Client: The target is a nuclear transport factor 2 family protein from Alphaproteobacteria.

Target sequence: MMSLKINPLPGVLAGILLASSVPASAEEEPVASAAVQQEFDAFIARFRAALAADDATAVAGMTQFPFMPYLDEGGSSDAAAFRAESYPRFLAAKARRCLARRNAIHDREPDGGETFVIFCGDLGYYFHMTQDGFRFTEVGPND

Starting minibinder: MTEEEKIKLPAITAGLREANRNVRKLKITLRDGDTTPKARKKMRKWIEKTKKLIAKLEAIDLPAMADLVKLFIDHYREVIARAEKVLA

The predicted pose of the binder on its target:
Amino acid sequence: MMSLKINPLPGVLAGILLASSVPASAEEEPVASAAVQQEFDAFIARFRAALAADDATAVAGMTQFPFMPYLDEGGSSDAAAFRAESYPRFLAAKARRCLARRNAIHDREPDGGETFVIFCGDLGYYFHMTQDGFRFTEVGPND
Amino acid sequence: MTEEEKIKLPAITAGLREANRNVRKLKITLRDGDTTPKARKKMRKWIEKTKKLIAKLEAIDLPAMADLVKLFIDHYREVIARAEKVLA
């Protein structure tokens, strides 16, 4: 028996589908609005504080799950897996120092989604606005 | 969720995420105005990867996602066109 309905799956396109309602379709490479920038600044300060404390539990609380894979793998389905596997892989001391110092770069997606990225070495660290505020969502290659 | 959706939805999601990363790097390079030989080589690589991802995404027939996929592909093509103009 086949289902004739297609439902959005929670978390599958969460970082893409949870777009801000900001009407920015007229600008192809916009800067963040003051409100979006203020929300990100508050988020990244908390994120950086958690990294400085090496507090994987706090960082997991600022992470969206499922946490997406890095370089084809390395994602986590929940906070426990993130603390055990993703955090030590992607947020070791060197990465934490880089993330503390580098400027984040804004991007707005065509559906209105707001994203910031910090590039550290071979990796980009991605933060998306969700309905619950900004979250750490993905690590991907910087190549 | 149907069997078709179990296969096609993850493929669409992965393709969009990868294309988004490459296109974002193109947009940043264009915004920075970096036209050095190294930047130009990277832009050509990202354009090629994105074109392949567009083809893969367009080949996936999942009507529930079609409007969203089209919205993103149209954006990718627009950014590619801007980048190709710079590289010309």

Consultant: All the structures and binding outcomes we discuss are computed predictions, not measurements.

Client: What does Arg21→Val + Leu62→Trp + Arg82→His do to the binder?

Consultant: The predicted effect is strongly negative, leaving no reliable bound arrangement. In the starting design, Arg21 on helix 1 lies against target Tyr126 and pairs with Glu138, while Arg82 on helix 3 pairs with target Glu29. The binder's loop residue Leu62 has no steady partner. Losing the salt bridges may matter, but no substitution can be blamed individually.

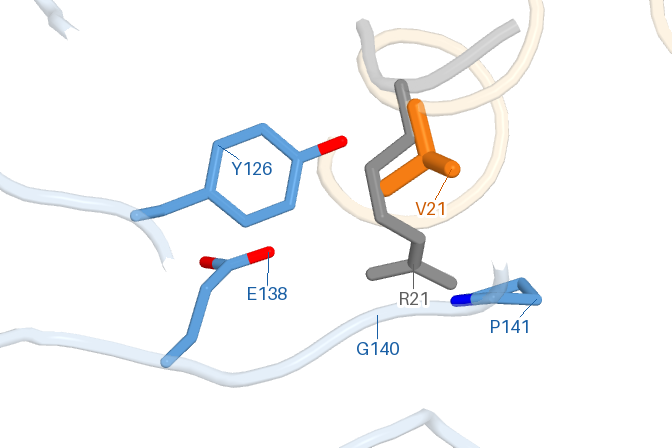
Arg21→Val near target Tyr126 and Glu138, with the old side chain gray, the new one orange and target residues blue. Throughout, dashed lines are the polar contacts of just the one model drawn; the text follows the consensus of the predictions, so the two can differ.

Client: And Lys27→Leu + Ile28→Leu?

Consultant: This mutant is far less likely to bind than the start, by the model, which cannot place it confidently. On helix 1, Lys27 forms a salt bridge with target Asp107 and a hydrogen bond to the Arg108 backbone; leucine's side chain can do neither. Ile28 rests on target Ile105 and Phe119, where different branching might also disturb the fit.

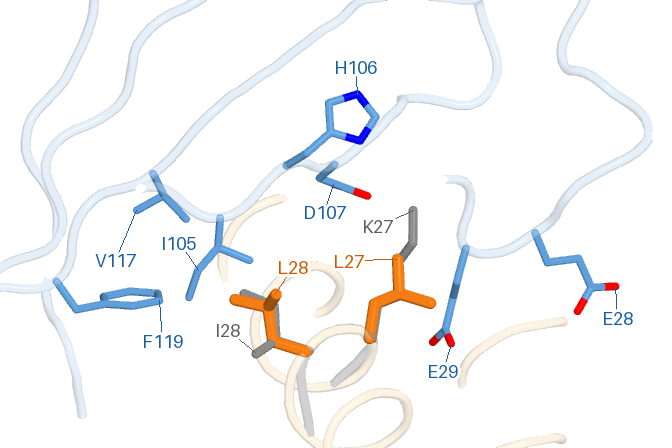
Lys27→Leu + Ile28→Leu, overlaid on the earlier pose beside target Ile105, Asp107 and Phe119.

Client: What about Arg21→Phe + Lys27→Phe?

Consultant: It is a poorer predicted binder than the start. The binder shifts, and Phe21 spreads across target Tyr70, Tyr126, Glu138, Gly140 and Pro141, while position 27 exchanges its polar bonds for contact with target Pro30. The added packing apparently fails to repay the lost polar interactions.

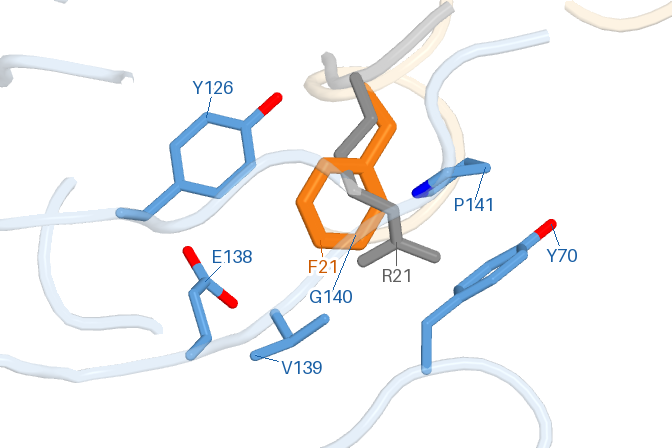
Arg21→Phe among target Tyr70, Tyr126, Glu138 and Pro141.

Client: How does Arg21→Gln fare alone?

Consultant: It is computed to be favorable and becomes the best design so far. Gln21 keeps contact with target Tyr126, adds Tyr70 and replaces the Glu138 salt bridge with a hydrogen bond, so a charge seems unnecessary here. Elsewhere, binder Glu18 meets target Tyr70, and binder Lys42 and Trp46 gain interactions with target Asp143.

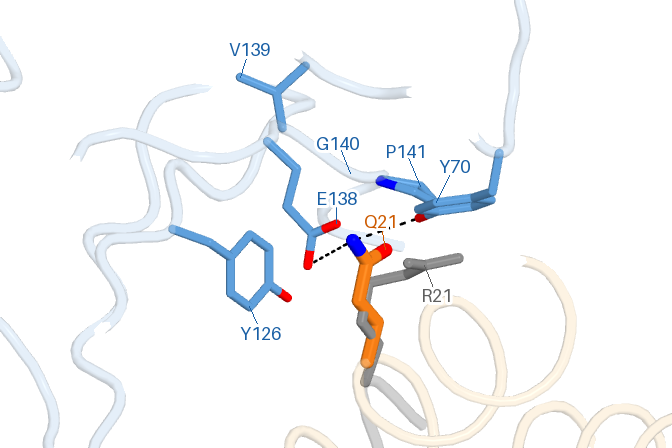
Arg21→Gln beside target Tyr70, Tyr126 and Glu138.

Client: Keeping Gln21 as the baseline, what follows from Glu18→Leu + Gln21→Asn + Leu71→Met?

Consultant: A much weaker binder is expected. The pose changes, and position 18 on helix 1 moves from target Tyr70 to target Leu71. Asn21 only grazes target Tyr126 and Glu138, perhaps because its amide has less reach. On helix 3, Met71 preserves leucine's contacts with target Pro110 and Asp111.

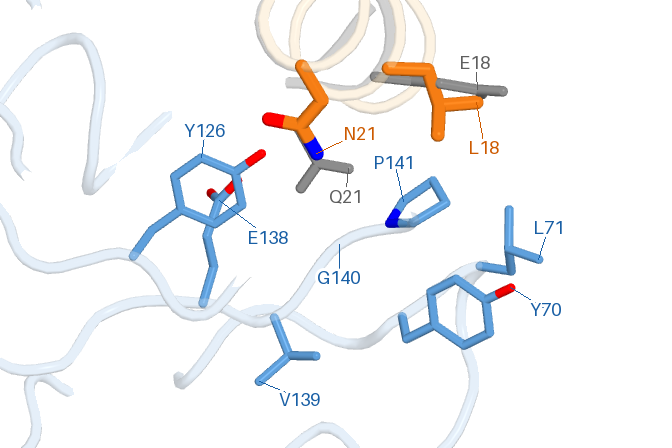
Glu18→Leu + Gln21→Asn near target Tyr70, Leu71, Tyr126 and Glu138.

Client: What of Asn20→Tyr + Trp46→Lys + Leu71→Tyr?

Consultant: The predicted effect is sharply negative, with no dependable pose. Lysine removes the helix 2 tryptophan ring that touches and hydrogen-bonds to target Asp143. The tyrosines add bulk where Asn20 brushes target Leu9 and Glu109 and where binder Leu71 meets target Pro110 and Asp111. Either lost contact or crowding could be responsible.

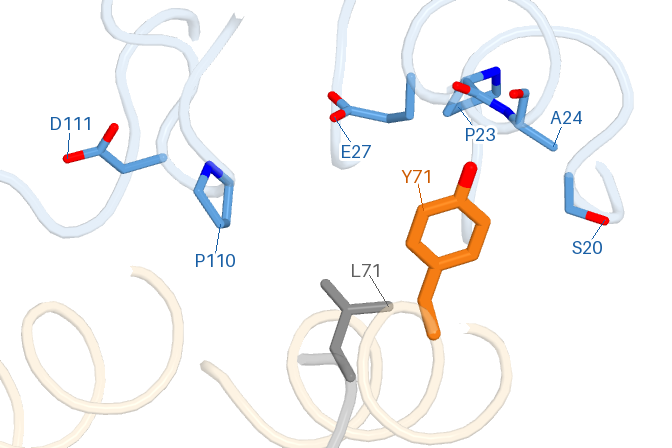
Leu71→Tyr near target Pro23, Pro110 and Asp111.

Client: Does Lys45→Arg matter?

Consultant: Predicted binding is about the same, so Lys45 stays. Both residues hydrogen-bond from helix 2 to the backbone of target Asp143. Arginine lacks lysine's salt bridge there, apparently at little cost.

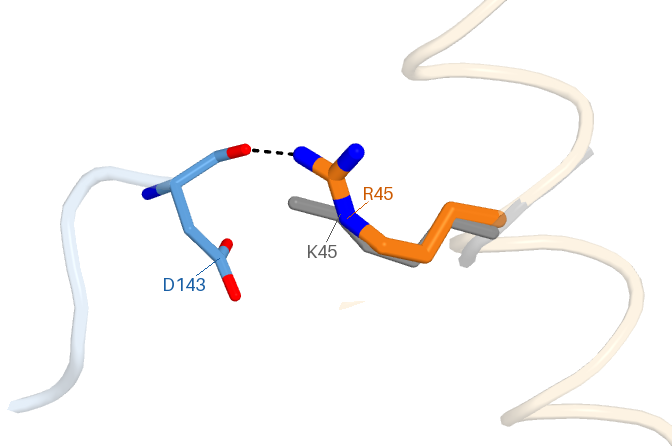
Lys45→Arg beside target Asp143.

Client: How about Leu68→Ile + Phe72→Asn + His75→Asn?

Consultant: This is a far poorer predicted binder. On helix 3, Phe72 covers target Leu9, Glu109, Pro110 and Asp111, whereas the small, polar Asn72 scarcely reaches Pro110. Position 68 loses target Val12, though Asn75 retains contact with target Pro110. Thinner hydrophobic packing is a plausible cause.

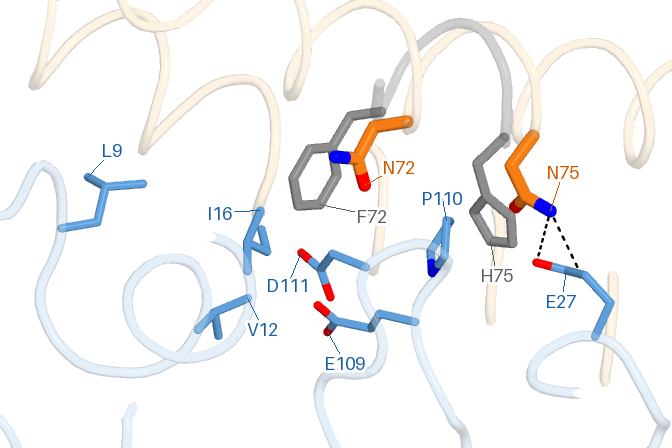
Phe72→Asn + His75→Asn near target Leu9, Glu109, Pro110 and Asp111.

Client: And Gln21→Tyr + Leu68→Tyr?

Consultant: The mutant is expected to be a stronger binder, and both substitutions carry forward. Tyr21 retains glutamine's partners, including the hydrogen bond to target Glu138, and extends onto Gly140 and Pro141. Tyr68 trades target Val12 for packing and a hydrogen bond with Asp111. A ring bearing a hydroxyl seems suited to these partly acidic surfaces, although the two contributions cannot be separated. Binder Lys25 also switches from target Pro141 and Asp143 to Asn142.

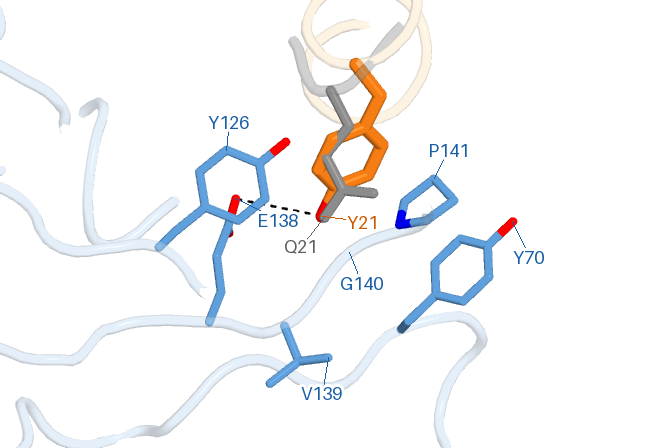
Gln21→Tyr among target Tyr70, Tyr126, Glu138, Gly140 and Pro141.

Client: What happens with Arg24→Lys + Met65→Tyr?

Consultant: The predicted effect is neutral, and neither is kept. On helix 1, Lys24 preserves arginine's salt bridges to target Asp107 and Glu109 but hydrogen-bonds to Thr115 instead of Tyr126. Tyr65 on helix 3 merely skims target Ile6, where methionine has no steady contact, so it probably adds little.

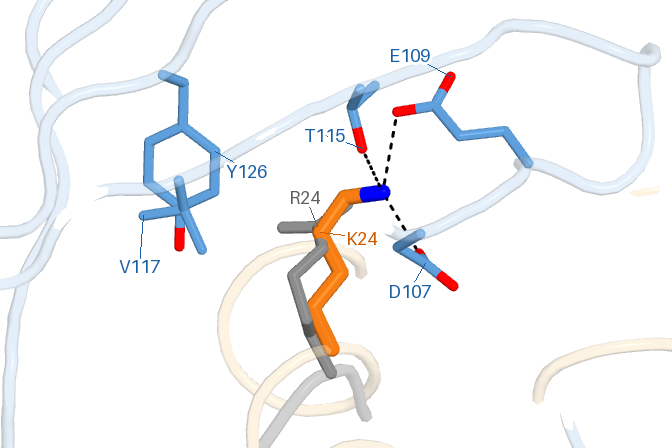
Arg24→Lys near target Asp107, Glu109, Thr115 and Tyr126.

Client: And with Tyr68→Arg + Phe72→Leu?

Consultant: That pair is computed to be unfavorable. Arg68 forms a salt bridge with target Asp111 in place of tyrosine's packing and hydrogen bond, and Leu72 holds target Pro110 but loses Asp111. This loop may value aromatic coverage over charge pairing.

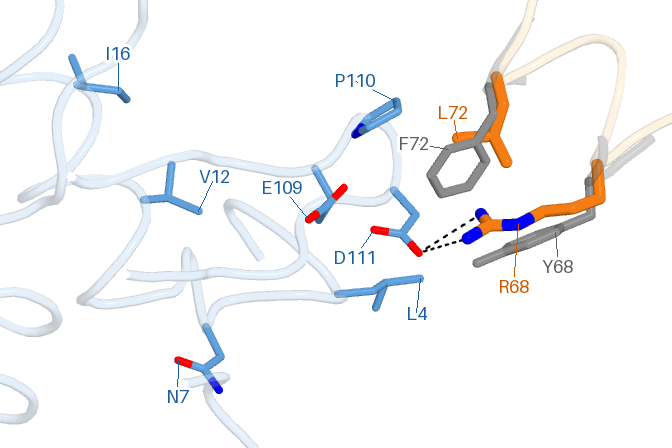
Tyr68→Arg + Phe72→Leu beside target Val12, Pro110 and Asp111.

Client: How does Tyr21→Ile + Lys25→Asn + Lys27→His compare?

Consultant: By the model, it is much less likely to bind than the best design so far. In a shifted pose, Ile21 loses target Tyr70 and the Glu138 hydrogen bond. Asn25 stays on target Phe119 but bonds to Tyr126 and the Pro141 backbone instead of Asn142. His27 hydrogen-bonds to target Asp107, lacking lysine's salt bridge and its bond to Arg108. The new bonds seem insufficient compensation.

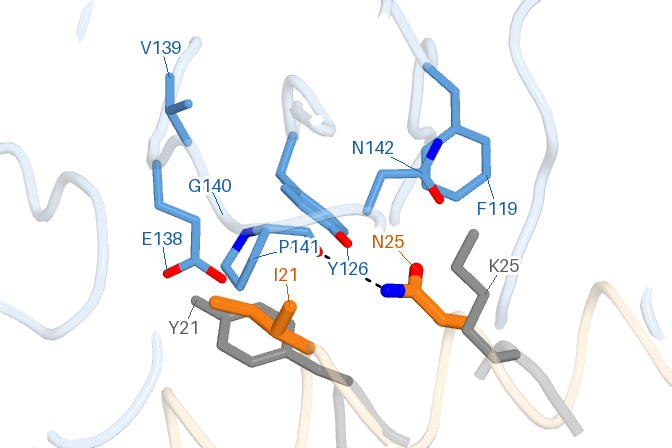
Tyr21→Ile + Lys25→Asn near target Phe119, Tyr126, Glu138 and Pro141.

Client: What about Leu71→Glu + His75→Tyr?

Consultant: The predicted effect is negative. Both helix 3 positions still touch target Pro110, but Glu71 loses leucine's contact with target Asp111. Repulsion between the acids is one possible reason, though Tyr75 may contribute.

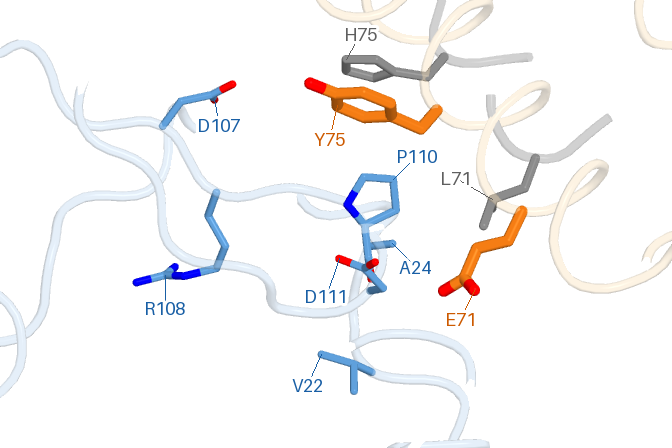
Leu71→Glu + His75→Tyr beside target Pro110 and Asp111.

Client: What does Arg24→Ile do?

Consultant: It leaves predicted binding essentially level and is not adopted here. Ile24 rests against target Asp107, giving up the salt bridges to Asp107 and Glu109 and the Tyr126 contacts. New bridges from binder Lys25 to target Asp143 and binder Lys27 to target Glu29 may partly compensate.

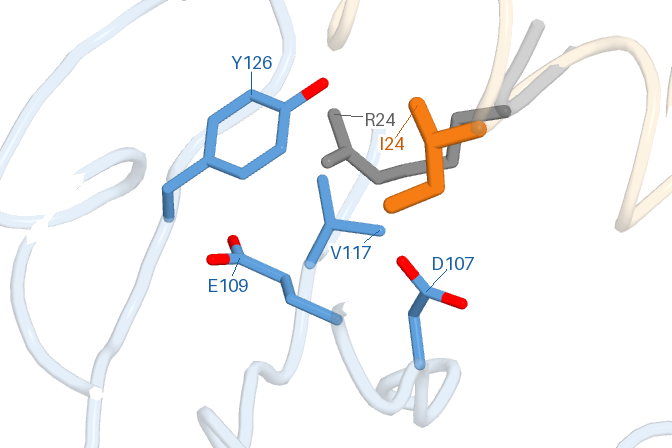
Arg24→Ile near target Asp107, Glu109, Val117 and Tyr126.

Client: And Lys27→Ala?

Consultant: It is computed to be highly unfavorable, and no convincing complex emerges. Alanine cannot reproduce lysine's bonds to target Asp107 and the Arg108 backbone. This lone substitution points to Lys27 as an anchor, consistent with the setbacks in mutants carrying leucine, phenylalanine or histidine there.

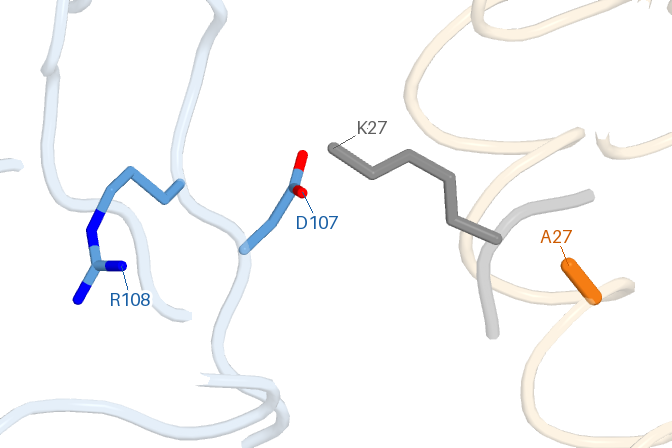
Lys27→Ala, overlaid on the earlier pose beside target Asp107 and Arg108.

Client: What comes of Arg24→Met?

Consultant: Expected binding hardly changes, so the best design so far stands. Met24 touches target Asp107 without arginine's salt bridges, and binder Lys27 loses its bond to the target Arg108 backbone. Since lysine, isoleucine and methionine are all tolerated, charge at position 24 appears optional.

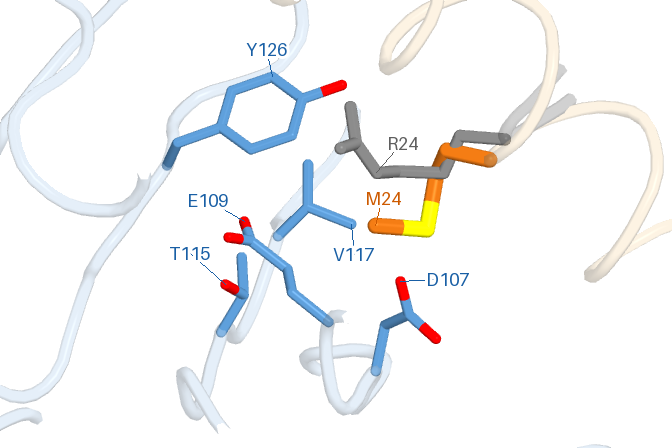
Arg24→Met near target Asp107, Glu109 and Tyr126.

Client: How about Lys25→Trp?

Consultant: This mutant is expected to be a weaker binder. Lys25 reaches from helix 1 to target Phe119 and hydrogen-bonds to Asn142, while tryptophan contacts Asp143 instead. A slender, flexible side chain with a polar tip may fit better beside the target's C-terminal end.

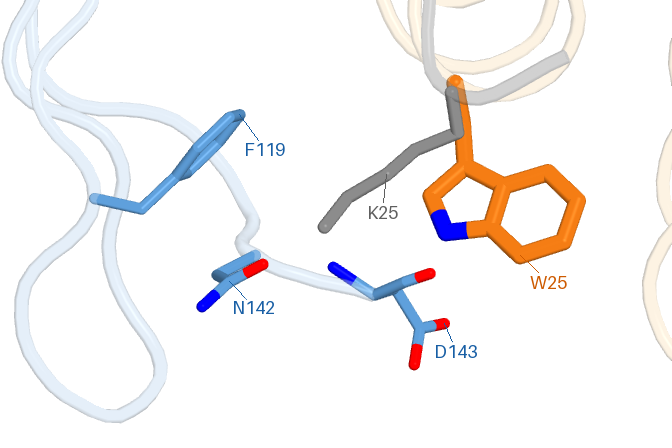
Lys25→Trp beside target Phe119, Asn142 and Asp143.

Client: What about Arg17→Ile + Tyr21→Gln + Arg24→Ile?

Consultant: The predicted effect is positive, making this the best design so far. On helix 1, Arg17 touches target Met68, bonds to the Pro69 backbone and pairs with Glu138. With the binder repositioned, Ile17 nestles against target Leu9, Pro69, Leu71 and Glu138. Gln21 keeps only target Tyr126, Ile24 lies on target Asp107 and Tyr126, and binder Lys25 returns to target Pro141 and Asp143. Isoleucine plausibly suits the largely nonpolar patch around position 17, but no mutant isolates that substitution.

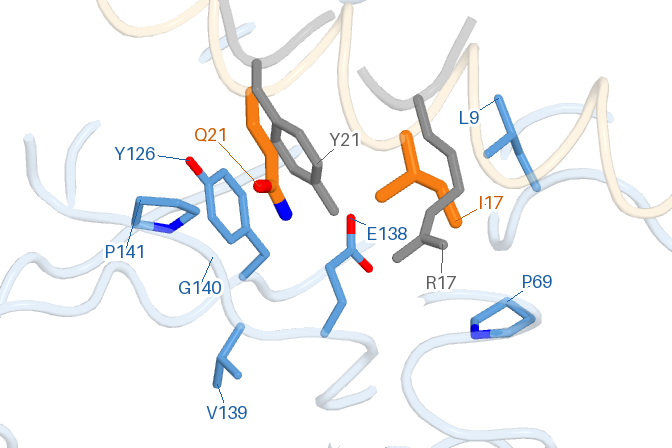
Arg17→Ile + Tyr21→Gln near target Leu9, Pro69, Tyr126 and Glu138.

Client: And Pro10→Val + Gln21→Arg?

Consultant: It is a poorer predicted binder. Val10 on helix 1 keeps target Tyr70 and adds Ile6, while Arg21 keeps target Tyr126 and adds Gly140, Pro141 and a Glu138 salt bridge. These gains do not explain the result. It may matter that binder Ile17 loses target Glu138 and binder Lys49 loses its bridge to target Asp143.

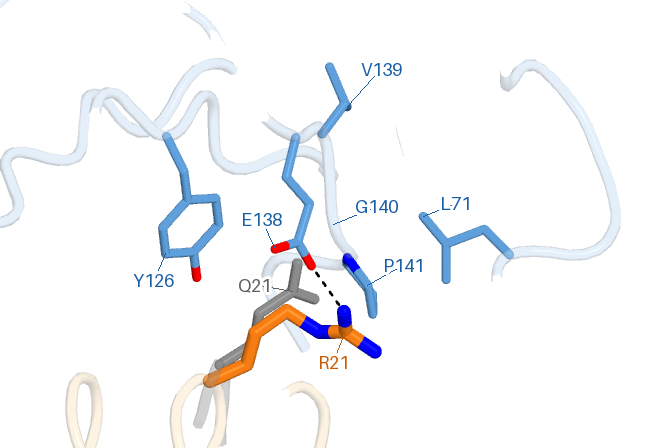
Gln21→Arg beside target Tyr126, Glu138, Gly140 and Pro141.

Client: Which design ranks highest overall?

Consultant: The one with Arg17→Ile + Arg21→Gln + Arg24→Ile + Leu68→Tyr relative to the start. It is a far better predicted binder than the starting design, with a confidently modelled interface.

Its sequence: MTEEEKIKLPAITAGLIEANQNVIKLKITLRDGDTTPKARKKMRKWIEKTKKLIAKLEAIDLPAMADYVKLFIDHYREVIARAEKVLA

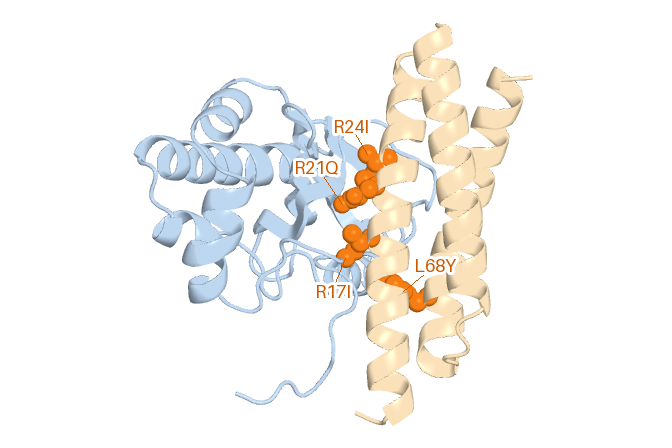
The whole final complex, with the target pale blue, the binder pale orange and side chains that differ from the start as orange spheres.

Client: What does this target want from a binder?

Consultant: On helix 1, the predictions most clearly favor Lys27 facing target Asp107, alongside Ile28 against target Ile105 and Phe119 and a flexible Lys25 near the target's tail. Nonpolar Ile17 belongs to the best combination, and position 24 accepts charged or hydrophobic side chains. Position 21 does well with glutamine or tyrosine against target Tyr126.

On helix 2, the favored design surrounds target Asp143 with Lys42, Lys45, Trp46 and Lys49. On helix 3, it covers the target's Pro110 and Asp111 loop with aromatic Tyr68 and Phe72, supported by Leu71 and His75.

The predictions discourage replacing Lys27, or placing tryptophan at 25 or arginine at 21. Judging from combined substitutions only, they also disfavor shrinking Phe72, removing Trp46 or putting an acid at binder position 71. Although the site is rich in acidic residues, extra salt bridges do not reliably improve predicted binding.